# Antibody Fv candidates against a Methanosarcinaceae protein adenylyltransferase

Target, a protein adenylyltransferase from Methanosarcinaceae: MENADRHKELFEKISLFLQKEGATKVAVFGSYARGEEKPESDIDILVEFSETKGLLTLVRIERELSELLRLKVDLLTEESISPYLIDGIKREAKVIST

Starting Fv, with each chain numbered sequentially: VH: EVQLVESGGGLVQPKGSLKLSCAASGFTFTDYHMNWVRQAPGKGLEWVARIEKKVRGGVTYYADSVKDRFTISRDDSQSMLYLQMNNLKTEDTAMYYCVRNSPSYWGQGTSVTVSS VL: DIQMTQSPASLSASVGETVTITCRASGNIHGQLAWFQQKQGKSPQLLVYNADILLDGVPSRFSGSGSGTQYSLKINSLQPEDFGSYYCQHWGSDKWTFGGGTKLEIK

Predicted starting complex, target first:
């Protein structure tokens, strides 16, 4: 669809960066998943890693990705999200890399 | 249309307290990090505090100048942002703006004067 | 914490002139910089984000540039509505940092 074409380069950057960090699945949610984003919008990412990352490692990955994209990145794992919210986020999420 | 409307400003004595409110409409409030920014008369902009969106757990951050005196909070069910200001000092005198993170949107501000 | 040094603090110019405002960061901010315009009595308005991307609706006479620790806002052919205050902002941290501001006045 036209949304996928509109963000092709951005999602490829995100996917390649996170895959180098060990990501096995990458999805966007929030405004980017709903098509409500503006060029300056934060990007919300749900990521799965092959091995559990420590908190300091997750903070580093998030910071470095935000620097690469020049966007505020909210990087989340399923384990970091409240059980009361996760089902809604997963329904909305759009997978950009497996 | 996005709207942010601040209220609760006024005149207060040093060491007093004041609670500012910001009513948000026209967007899904729970999806956004929110901030307070202030501007003393004739001076520049100073960031005061940030509260993260719901999915990030509502984590808070403060400028050193207000840490331990100010508390930022949010009520996602009512789309409200708050700033509780305690132990106020004359240097806290400013216009206080409610600010949405990306995409950026600023309210019109509410004025706080701390004077004996 | 990143410190932002903005210069000049004030600037007088005539309609039709070109001006440049600069911000220097105390460390690399990787283009995570915005420029705001504030007219007297109004709240700030975003002009430029990511150092060099102009927000839709902002006149093309505005342009941002820079990388690393050095950033600039250029205003070509000043118009009467361009006078006011300008602020840079680093947004790439959990804490925001504003430059000290530049008051742009009509000569």
């Amino acid at each position: 669809m036209e949304n996928a074409d509109r963000h092709k380069e951005l999602f490829e950057k995100i996917s390649l960066f996170l895959q180098k960090e060990g990501a096995t699945k990458v999805a966007v949610f929030g405004s980017y998943a709903r098509g409500e984003e503006k060029p300056e919008s934060d990007i919300d990412i749900l990521v799965e890693f092959s091995e559990t990352k420590g908190l300091l490692t997750l903070v580093r990955i998030e910071r470095e990705l935000s620097e690469l994209l020049r966007l505020k990145v909210d990087l989340l794992t399923e384990e970091s999200i409240s059980p009361y919210l996760i089902d809604g986020i997963k329904r909305e999420a759009k997978v950009i890399s497996t | 249309e996005v709207q942010l409307v601040e209220s609760g400003g006024g005149l207060v004595q040093p060491k007093g307290s004041l609670k500012l409110s910001c009513a948000a409409s026209g967007f899904t409030f729970t999806d956004y990090h929110m901030n307070w920014v202030r501007q003393a008369p004739g001076k520049g902009l100073e960031w005061v505090a940030r509260i993260e969106k719901k999915v990030r757990g509502g984590v808070t951050y403060y400028a050193d100048s207000v840490k331990d005196r100010f508390t930022i909070s949010r009520d996602d069910s009512q789309s409200m942002l708050y700033l509780q200001m305690n132990n106020l000092k004359t240097e806290d005198t400013a216009m206080y703006y409610c600010v949405r993170n990306s995409p950026s949107y600023w309210g019109q501000g509410t004025s706080v004067t701390v004077s004996s | 914490d990143i410190q932002m040094t903005q210069s000049p603090a004030s600037l007088s110019a005539s309609v039709g002139e070109t001006v440049t405002i600069t911000c220097r960061a105390s460390g690399n901010i990787h283009g995570q910089l915005a420029w705001f315009q504030q007219k007297q009595g109004k709240s700030p308005q975003l002009l430029v984000y990511n150092a060099d991307i102009l927000l839709d609706g902002v006149p093309s006479r505005f342009s941002g540039s820079g990388s690393g620790t050095q950033y600039s806002l250029k205003i070509n052919s000043l118009q009467p509505e361009d006078f006011g205050s300008y602020y840079c902002q680093h947004w790439g941290s959990d804490k925001w940092t504003f430059g000290g501001g530049t008051k742009l006045e009509i000569k």

All structures and binding effects here are computational predictions, with no experimental measurement behind them.

## Heavy arginine 56 to glutamine and proline 103 to methionine

This candidate is predicted to bind worse than its parent, the starting Fv. In the parent, heavy Arg56 in CDR-H2 forms salt bridges with target Glu62 and Asp74, while heavy Pro103 in CDR-H3 rests against the target's Lys38 to Ser41 loop. The candidate cannot be placed reliably. Losing a positive charge beside acidic residues is a plausible cause, but neither edit is isolated.

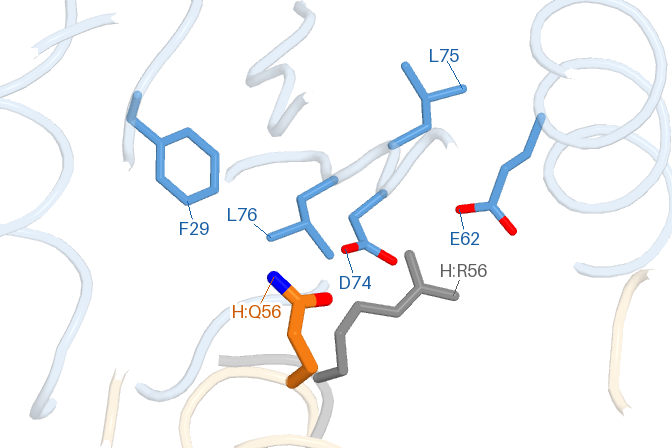
Heavy arginine 56 to glutamine, overlaid on the parent's pose near target Glu62, Asp74 and Leu76, with the old side chain gray, the new one orange and target residues blue. Throughout, dashed lines are the polar contacts of just the one model drawn; the description keeps to bonds found in a majority of the models.

## Heavy histidine 33 to phenylalanine and valine 55 to asparagine

These edits are predicted to destabilize the complex, and the binding mode becomes uncertain. Phenylalanine cannot keep the hydrogen bond from heavy His33 in CDR-H1 to target Asp74. Asparagine brings a polar group to where heavy Val55 sits among hydrophobic target Phe29, Leu76, Ile81 and Ile89. Either mismatch could be responsible.

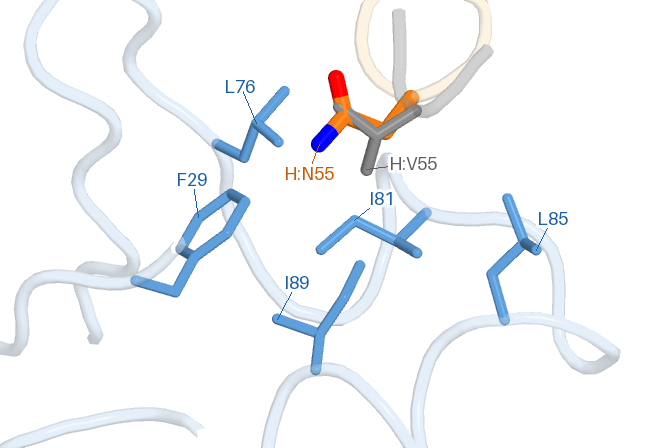
Heavy valine 55 to asparagine, overlaid on the parent's pose among target Phe29, Leu76, Ile81, Leu85 and Ile89.

## Heavy arginine 56 to lysine and light leucine 55 to methionine

The pair is predicted to bind better and becomes the parent. Heavy Lys56 keeps the salt bridge to target Glu62, though here it loses the one to Asp74 and a hydrogen bond to the Leu75 backbone. In CDR-L2, light Met55 lies against target Glu40, which leucine only grazed. Retained charge and closer packing may both help, but their effects cannot be separated.

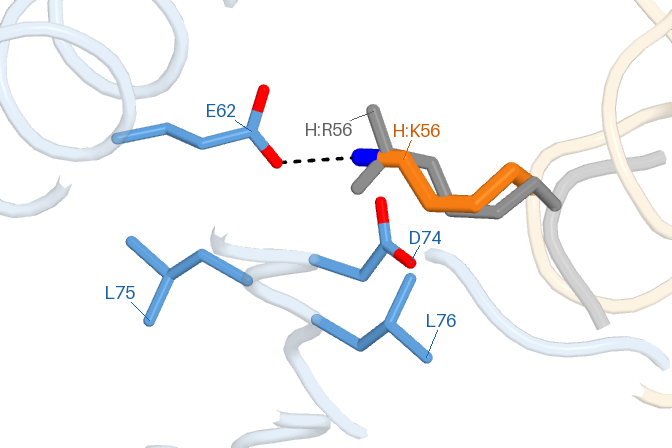
Heavy arginine 56 to lysine beside target Glu62, Asp74, Leu75 and Leu76.

## Light isoleucine 53 to asparagine

This CDR-L2 edit is predicted to stabilize the complex and is carried forward. Neither side chain makes lasting contact with the target, so the contacts do not explain the gain.

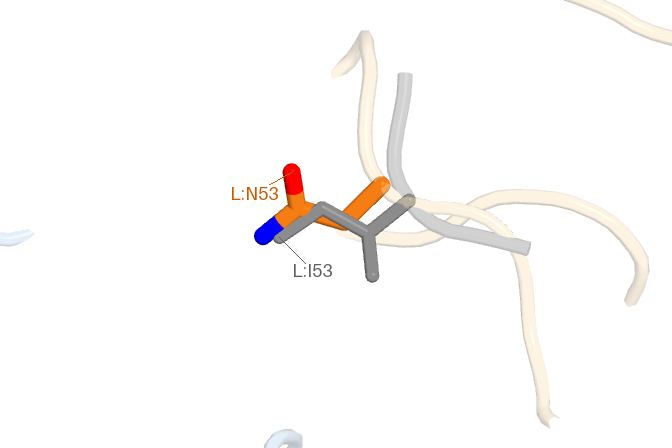
Light isoleucine 53 to asparagine, with no target residue close enough to show.

## Heavy glutamate 52 to aspartate and lysine 54 to glutamate

Predicted to bind better, this candidate becomes the parent. Heavy position 52 stays clear of the target, and heavy Glu54 leans on target Leu85 as the lysine did. Between them, heavy Lys53 gains a salt bridge to target Asp42, so the edits may act by adjusting CDR-H2.

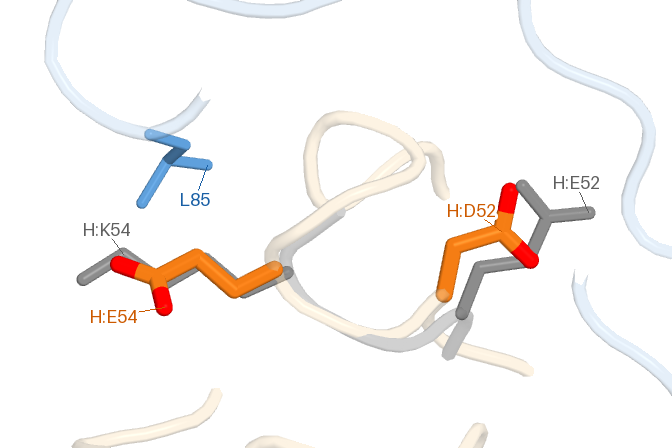
Heavy lysine 54 to glutamate and glutamate 52 to aspartate, shown with target Leu85.

## Light histidine 30 to asparagine

The candidate is predicted to bind worse. Light His30 in CDR-L1 rests against target Glu67, whereas asparagine hydrogen-bonds to it, and light Trp91 loses contact with target Lys72. The new bond apparently does not repay the lost packing.

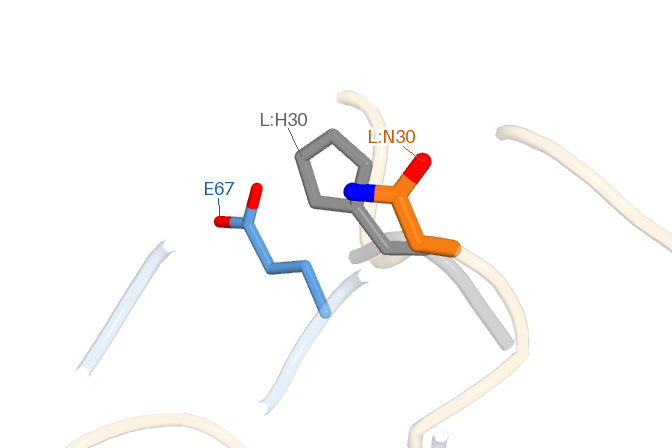
Light histidine 30 to asparagine beside target Glu67.

## Light glycine 31 to asparagine

Adding this CDR-L1 side chain is predicted to destabilize the complex. Asparagine presses against target Arg70, which glycine hardly reaches. Arg70 then loses its salt bridge with light Asp52 and a hydrogen bond from the light Asn50 backbone, suggesting that the extra bulk disturbs its fit.

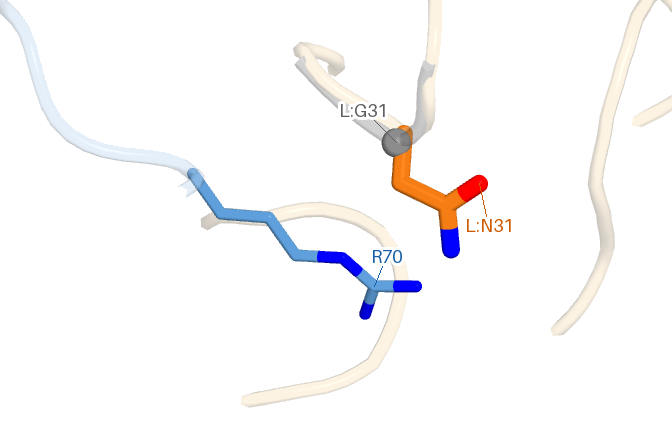
Light glycine 31 to asparagine beside target Arg70.

## Light histidine 30 to asparagine and glutamine 32 to glutamate

Together these are predicted to bind far worse. Light Asn30 bonds to the target's Glu67 backbone. Light Gln32 hydrogen-bonds to the side chain and backbone of target Ser66, but glutamate gives this up for a salt bridge with target Arg63. The loss exceeds that from Asn30 alone, which implicates Glu32, perhaps because it cannot donate those hydrogen bonds.

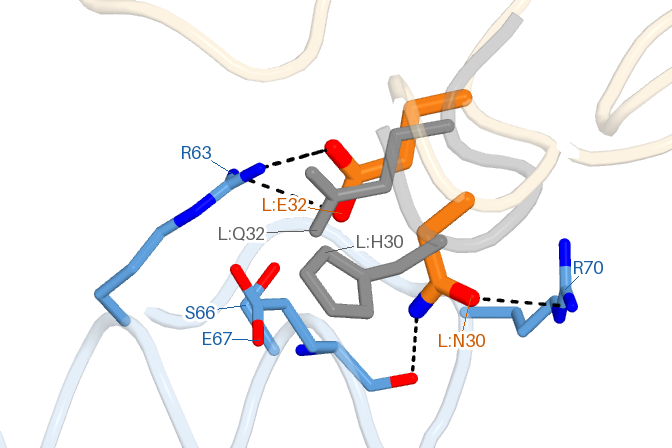
Light glutamine 32 to glutamate and histidine 30 to asparagine near target Arg63, Ser66, Glu67 and Arg70.

## Heavy proline 103 to lysine

This edit is predicted to stabilize the complex greatly and joins the parent. Proline's contacts with target Lys38, Glu40 and Ser41 disappear, and lysine makes no persistent ones. Instead, heavy Asn101 hydrogen-bonds to target Asp42, which loses its bridge with heavy Lys53, and heavy Ser104 settles against target Glu40. Removing the rigid proline may let CDR-H3 fit this acidic loop more closely.

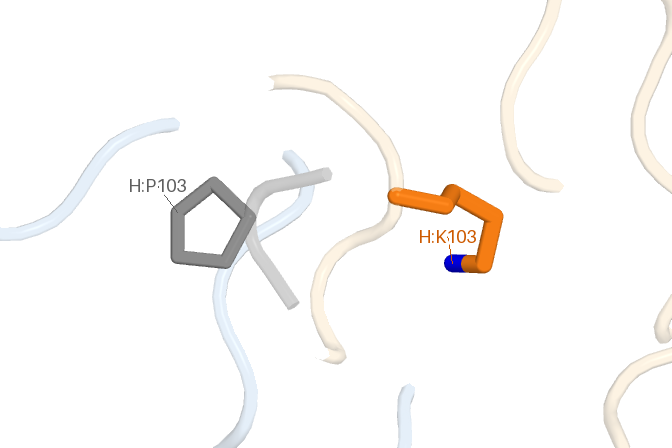
Heavy proline 103 to lysine, with the earlier binder overlaid on the new pose and no target residue close enough to show.

## Heavy tyrosine 32 to phenylalanine and arginine 50 to glutamine

The combination is predicted to bind far worse. Heavy Tyr32 only brushes target Ser31, and heavy Arg50 sits near the like-charged target Lys72; neither replacement engages the target. The pose shifts and light Gln32 loses its bonds to target Ser66. Removing an apparent repulsion is not enough here, possibly because one of the original residues supports the loops.

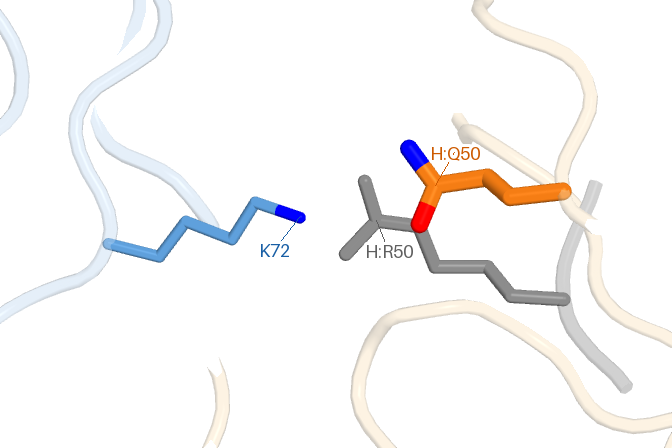
Heavy arginine 50 to glutamine near target Lys72.

## Heavy aspartate 31 to threonine and light alanine 51 to histidine

These edits are predicted to destabilize the complex severely. Heavy Thr31 in CDR-H1 gives up aspartate's salt bridge to target Arg34, along with its unfavorable closeness to Glu36. Light His51 gains a hydrogen bond to target Arg70, but the light Asn50 backbone loses one. The missing salt bridge, crowding at Arg70 or both could account for the result.

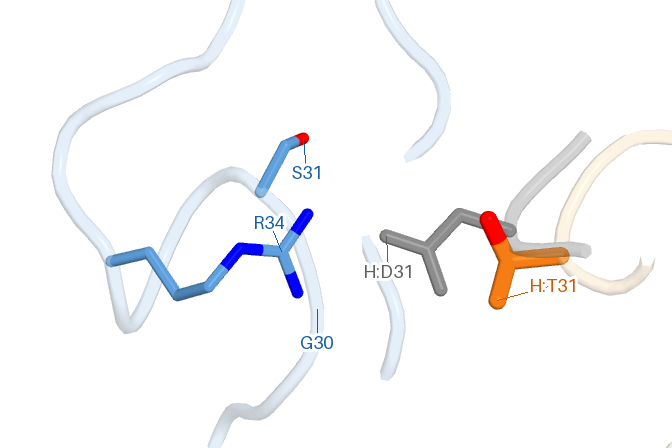
Heavy aspartate 31 to threonine near target Gly30, Ser31 and Arg34.

## Heavy lysine 56 to tryptophan

With tryptophan here, the Fv is predicted to bind far worse and has no dependable pose. The parent's heavy Lys56 pairs with target Glu62, lies along Asp74 and Leu76, and now bonds to the Leu75 backbone. A bulky neutral ring probably suits neither the space nor the charge.

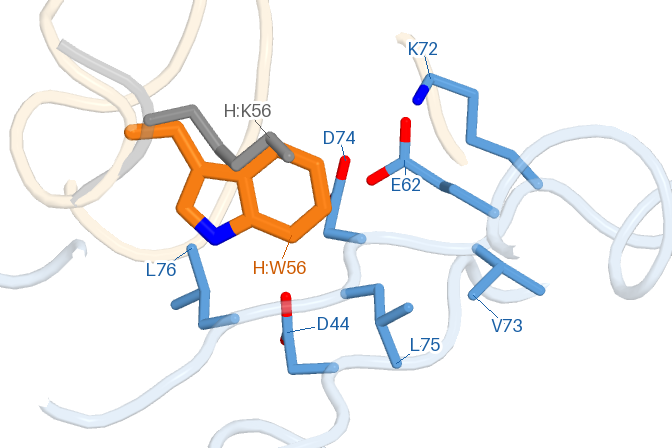
Heavy lysine 56 to tryptophan, overlaid on the parent's pose near target Glu62, Asp74, Leu75 and Leu76.

## Light asparagine 50 to aspartate

This CDR-L2 edit is predicted to destabilize the complex sharply, leaving its arrangement unresolved. Light Asn50 nestles against target Arg70 and hydrogen-bonds to its backbone. An acid might seem a good match for arginine, but aspartate lacks the amide donor that this backbone contact probably needs.

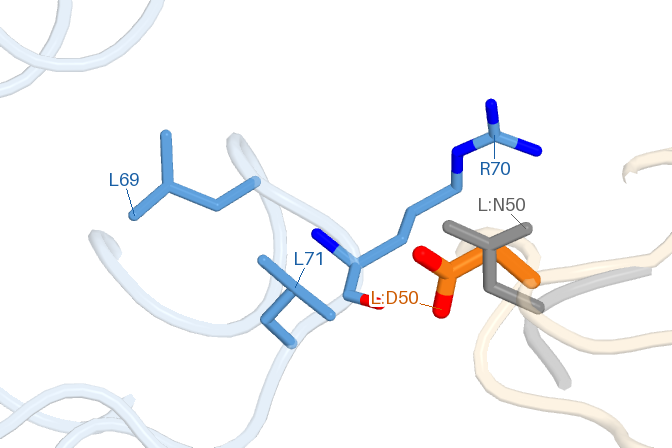
Light asparagine 50 to aspartate, overlaid on the parent's pose beside target Leu69, Arg70 and Leu71.

## Heavy tyrosine 105 to glutamine

Predicted binding is essentially unchanged, and the parent stays. Heavy Tyr105 in CDR-H3 only skims target Lys38, and glutamine makes no regular contact, consistent with a peripheral position.

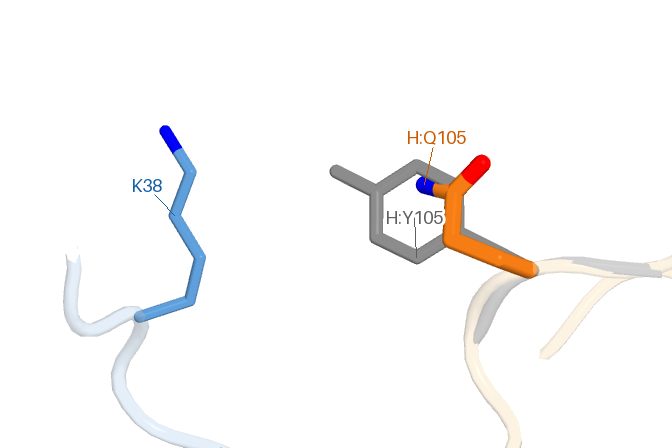
Heavy tyrosine 105 to glutamine near target Lys38.

## Light glutamine 32 to histidine and tryptophan 91 to tyrosine

This candidate is predicted to bind far worse. Light His32 keeps the hydrogen bond to the target's Ser66 backbone but loses the one to its side chain. In CDR-L3, light Trp91 covers target Arg70, Leu71 and Lys72, while the smaller tyrosine scarcely reaches that stretch. Reduced coverage is a likely contributor, though it is not tested alone.

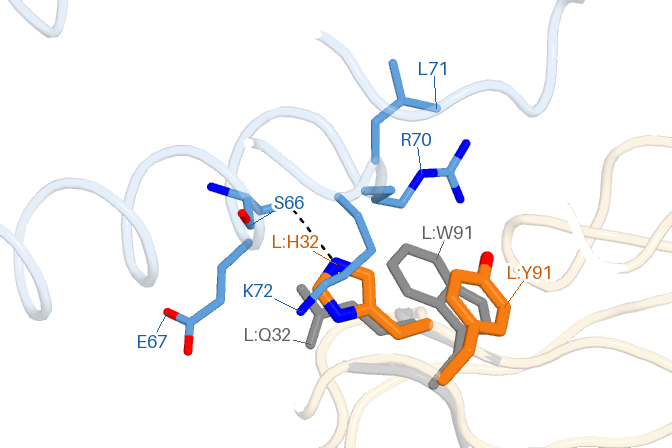
Light glutamine 32 to histidine and tryptophan 91 to tyrosine near target Ser66, Glu67, Arg70, Leu71 and Lys72.

## Heavy lysine 53 to tyrosine

The edit is predicted to destabilize the complex heavily, and no convincing pose emerges. Heavy Lys53 bridges target Asp44 and Asp74, both on strands. Tyrosine would leave these acids without that positive partner, a likely reason for the loss.

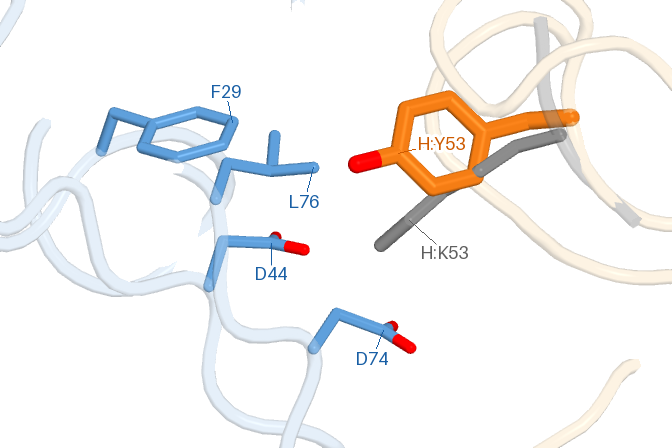
Heavy lysine 53 to tyrosine, overlaid on the parent's pose near target Phe29, Asp44, Asp74 and Leu76.

## Heavy lysine 56 to threonine and asparagine 101 to tyrosine

This pair is predicted to bind far worse, with no trustworthy placement. Threonine is short and neutral where heavy Lys56 reaches target Glu62, and tyrosine replaces the heavy Asn101 amide that bonds to target Asp42. Either could matter, although every candidate lacking a positive charge at heavy 56 fares poorly.

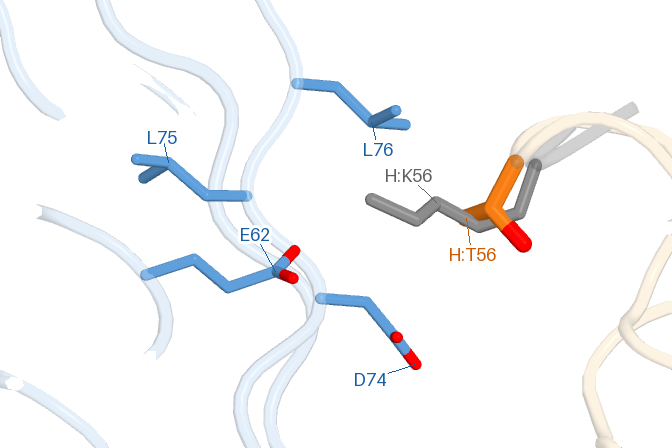
Heavy lysine 56 to threonine, overlaid on the parent's pose near target Glu62, Asp74, Leu75 and Leu76.

## What this target wants from a binder

The best design carries heavy Asp52, Glu54, Lys56 and Lys103 with light Asn53 and Met55. It is predicted to bind far better than the starting Fv, with a confidently modelled interface.

Final sequence: VH: EVQLVESGGGLVQPKGSLKLSCAASGFTFTDYHMNWVRQAPGKGLEWVARIDKEVKGGVTYYADSVKDRFTISRDDSQSMLYLQMNNLKTEDTAMYYCVRNSKSYWGQGTSVTVSS VL: DIQMTQSPASLSASVGETVTITCRASGNIHGQLAWFQQKQGKSPQLLVYNADNLMDGVPSRFSGSGSGTQYSLKINSLQPEDFGSYYCQHWGSDKWTFGGGTKLEIK

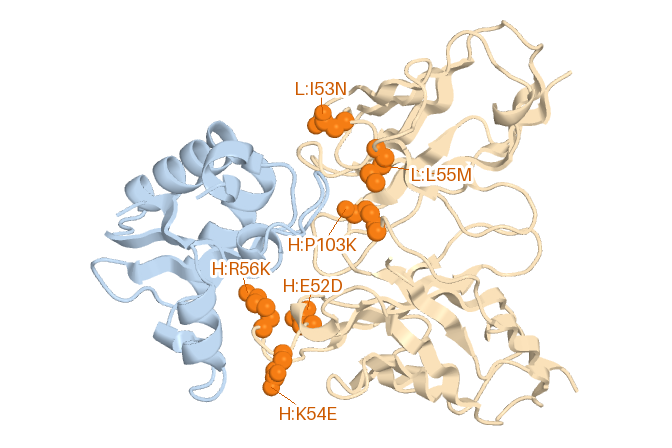
The final complex, with the target pale blue, the binder pale orange and side chains that differ from the start as orange spheres.

The predictions favor long, positive side chains at heavy 53 and 56, facing target Asp44, Asp74 and Glu62; an aromatic residue at either is strongly disfavored. Evidence from paired edits also supports a hydrogen-bonding residue at heavy 33, a hydrophobic one at heavy 55 against target Leu76, Leu85 and Ile89, and an acid at heavy 31 for target Arg34.

At the target's Glu40 to Asp42 loop, they favor lysine over proline at heavy 103, with polar heavy Asn101 and Ser104 making the contacts and light Tyr49 and Met55 alongside.

Around target Ser66 to Lys72, the preferred light chain keeps ring packing from His30 and Trp91, neutral amides at 32 and 50, and Asp52 paired with target Arg70. The predictions argue against acids at light 32 or 50 and against added bulk at light 31, and possibly 51, where new contacts come at the expense of existing bonds to Arg70.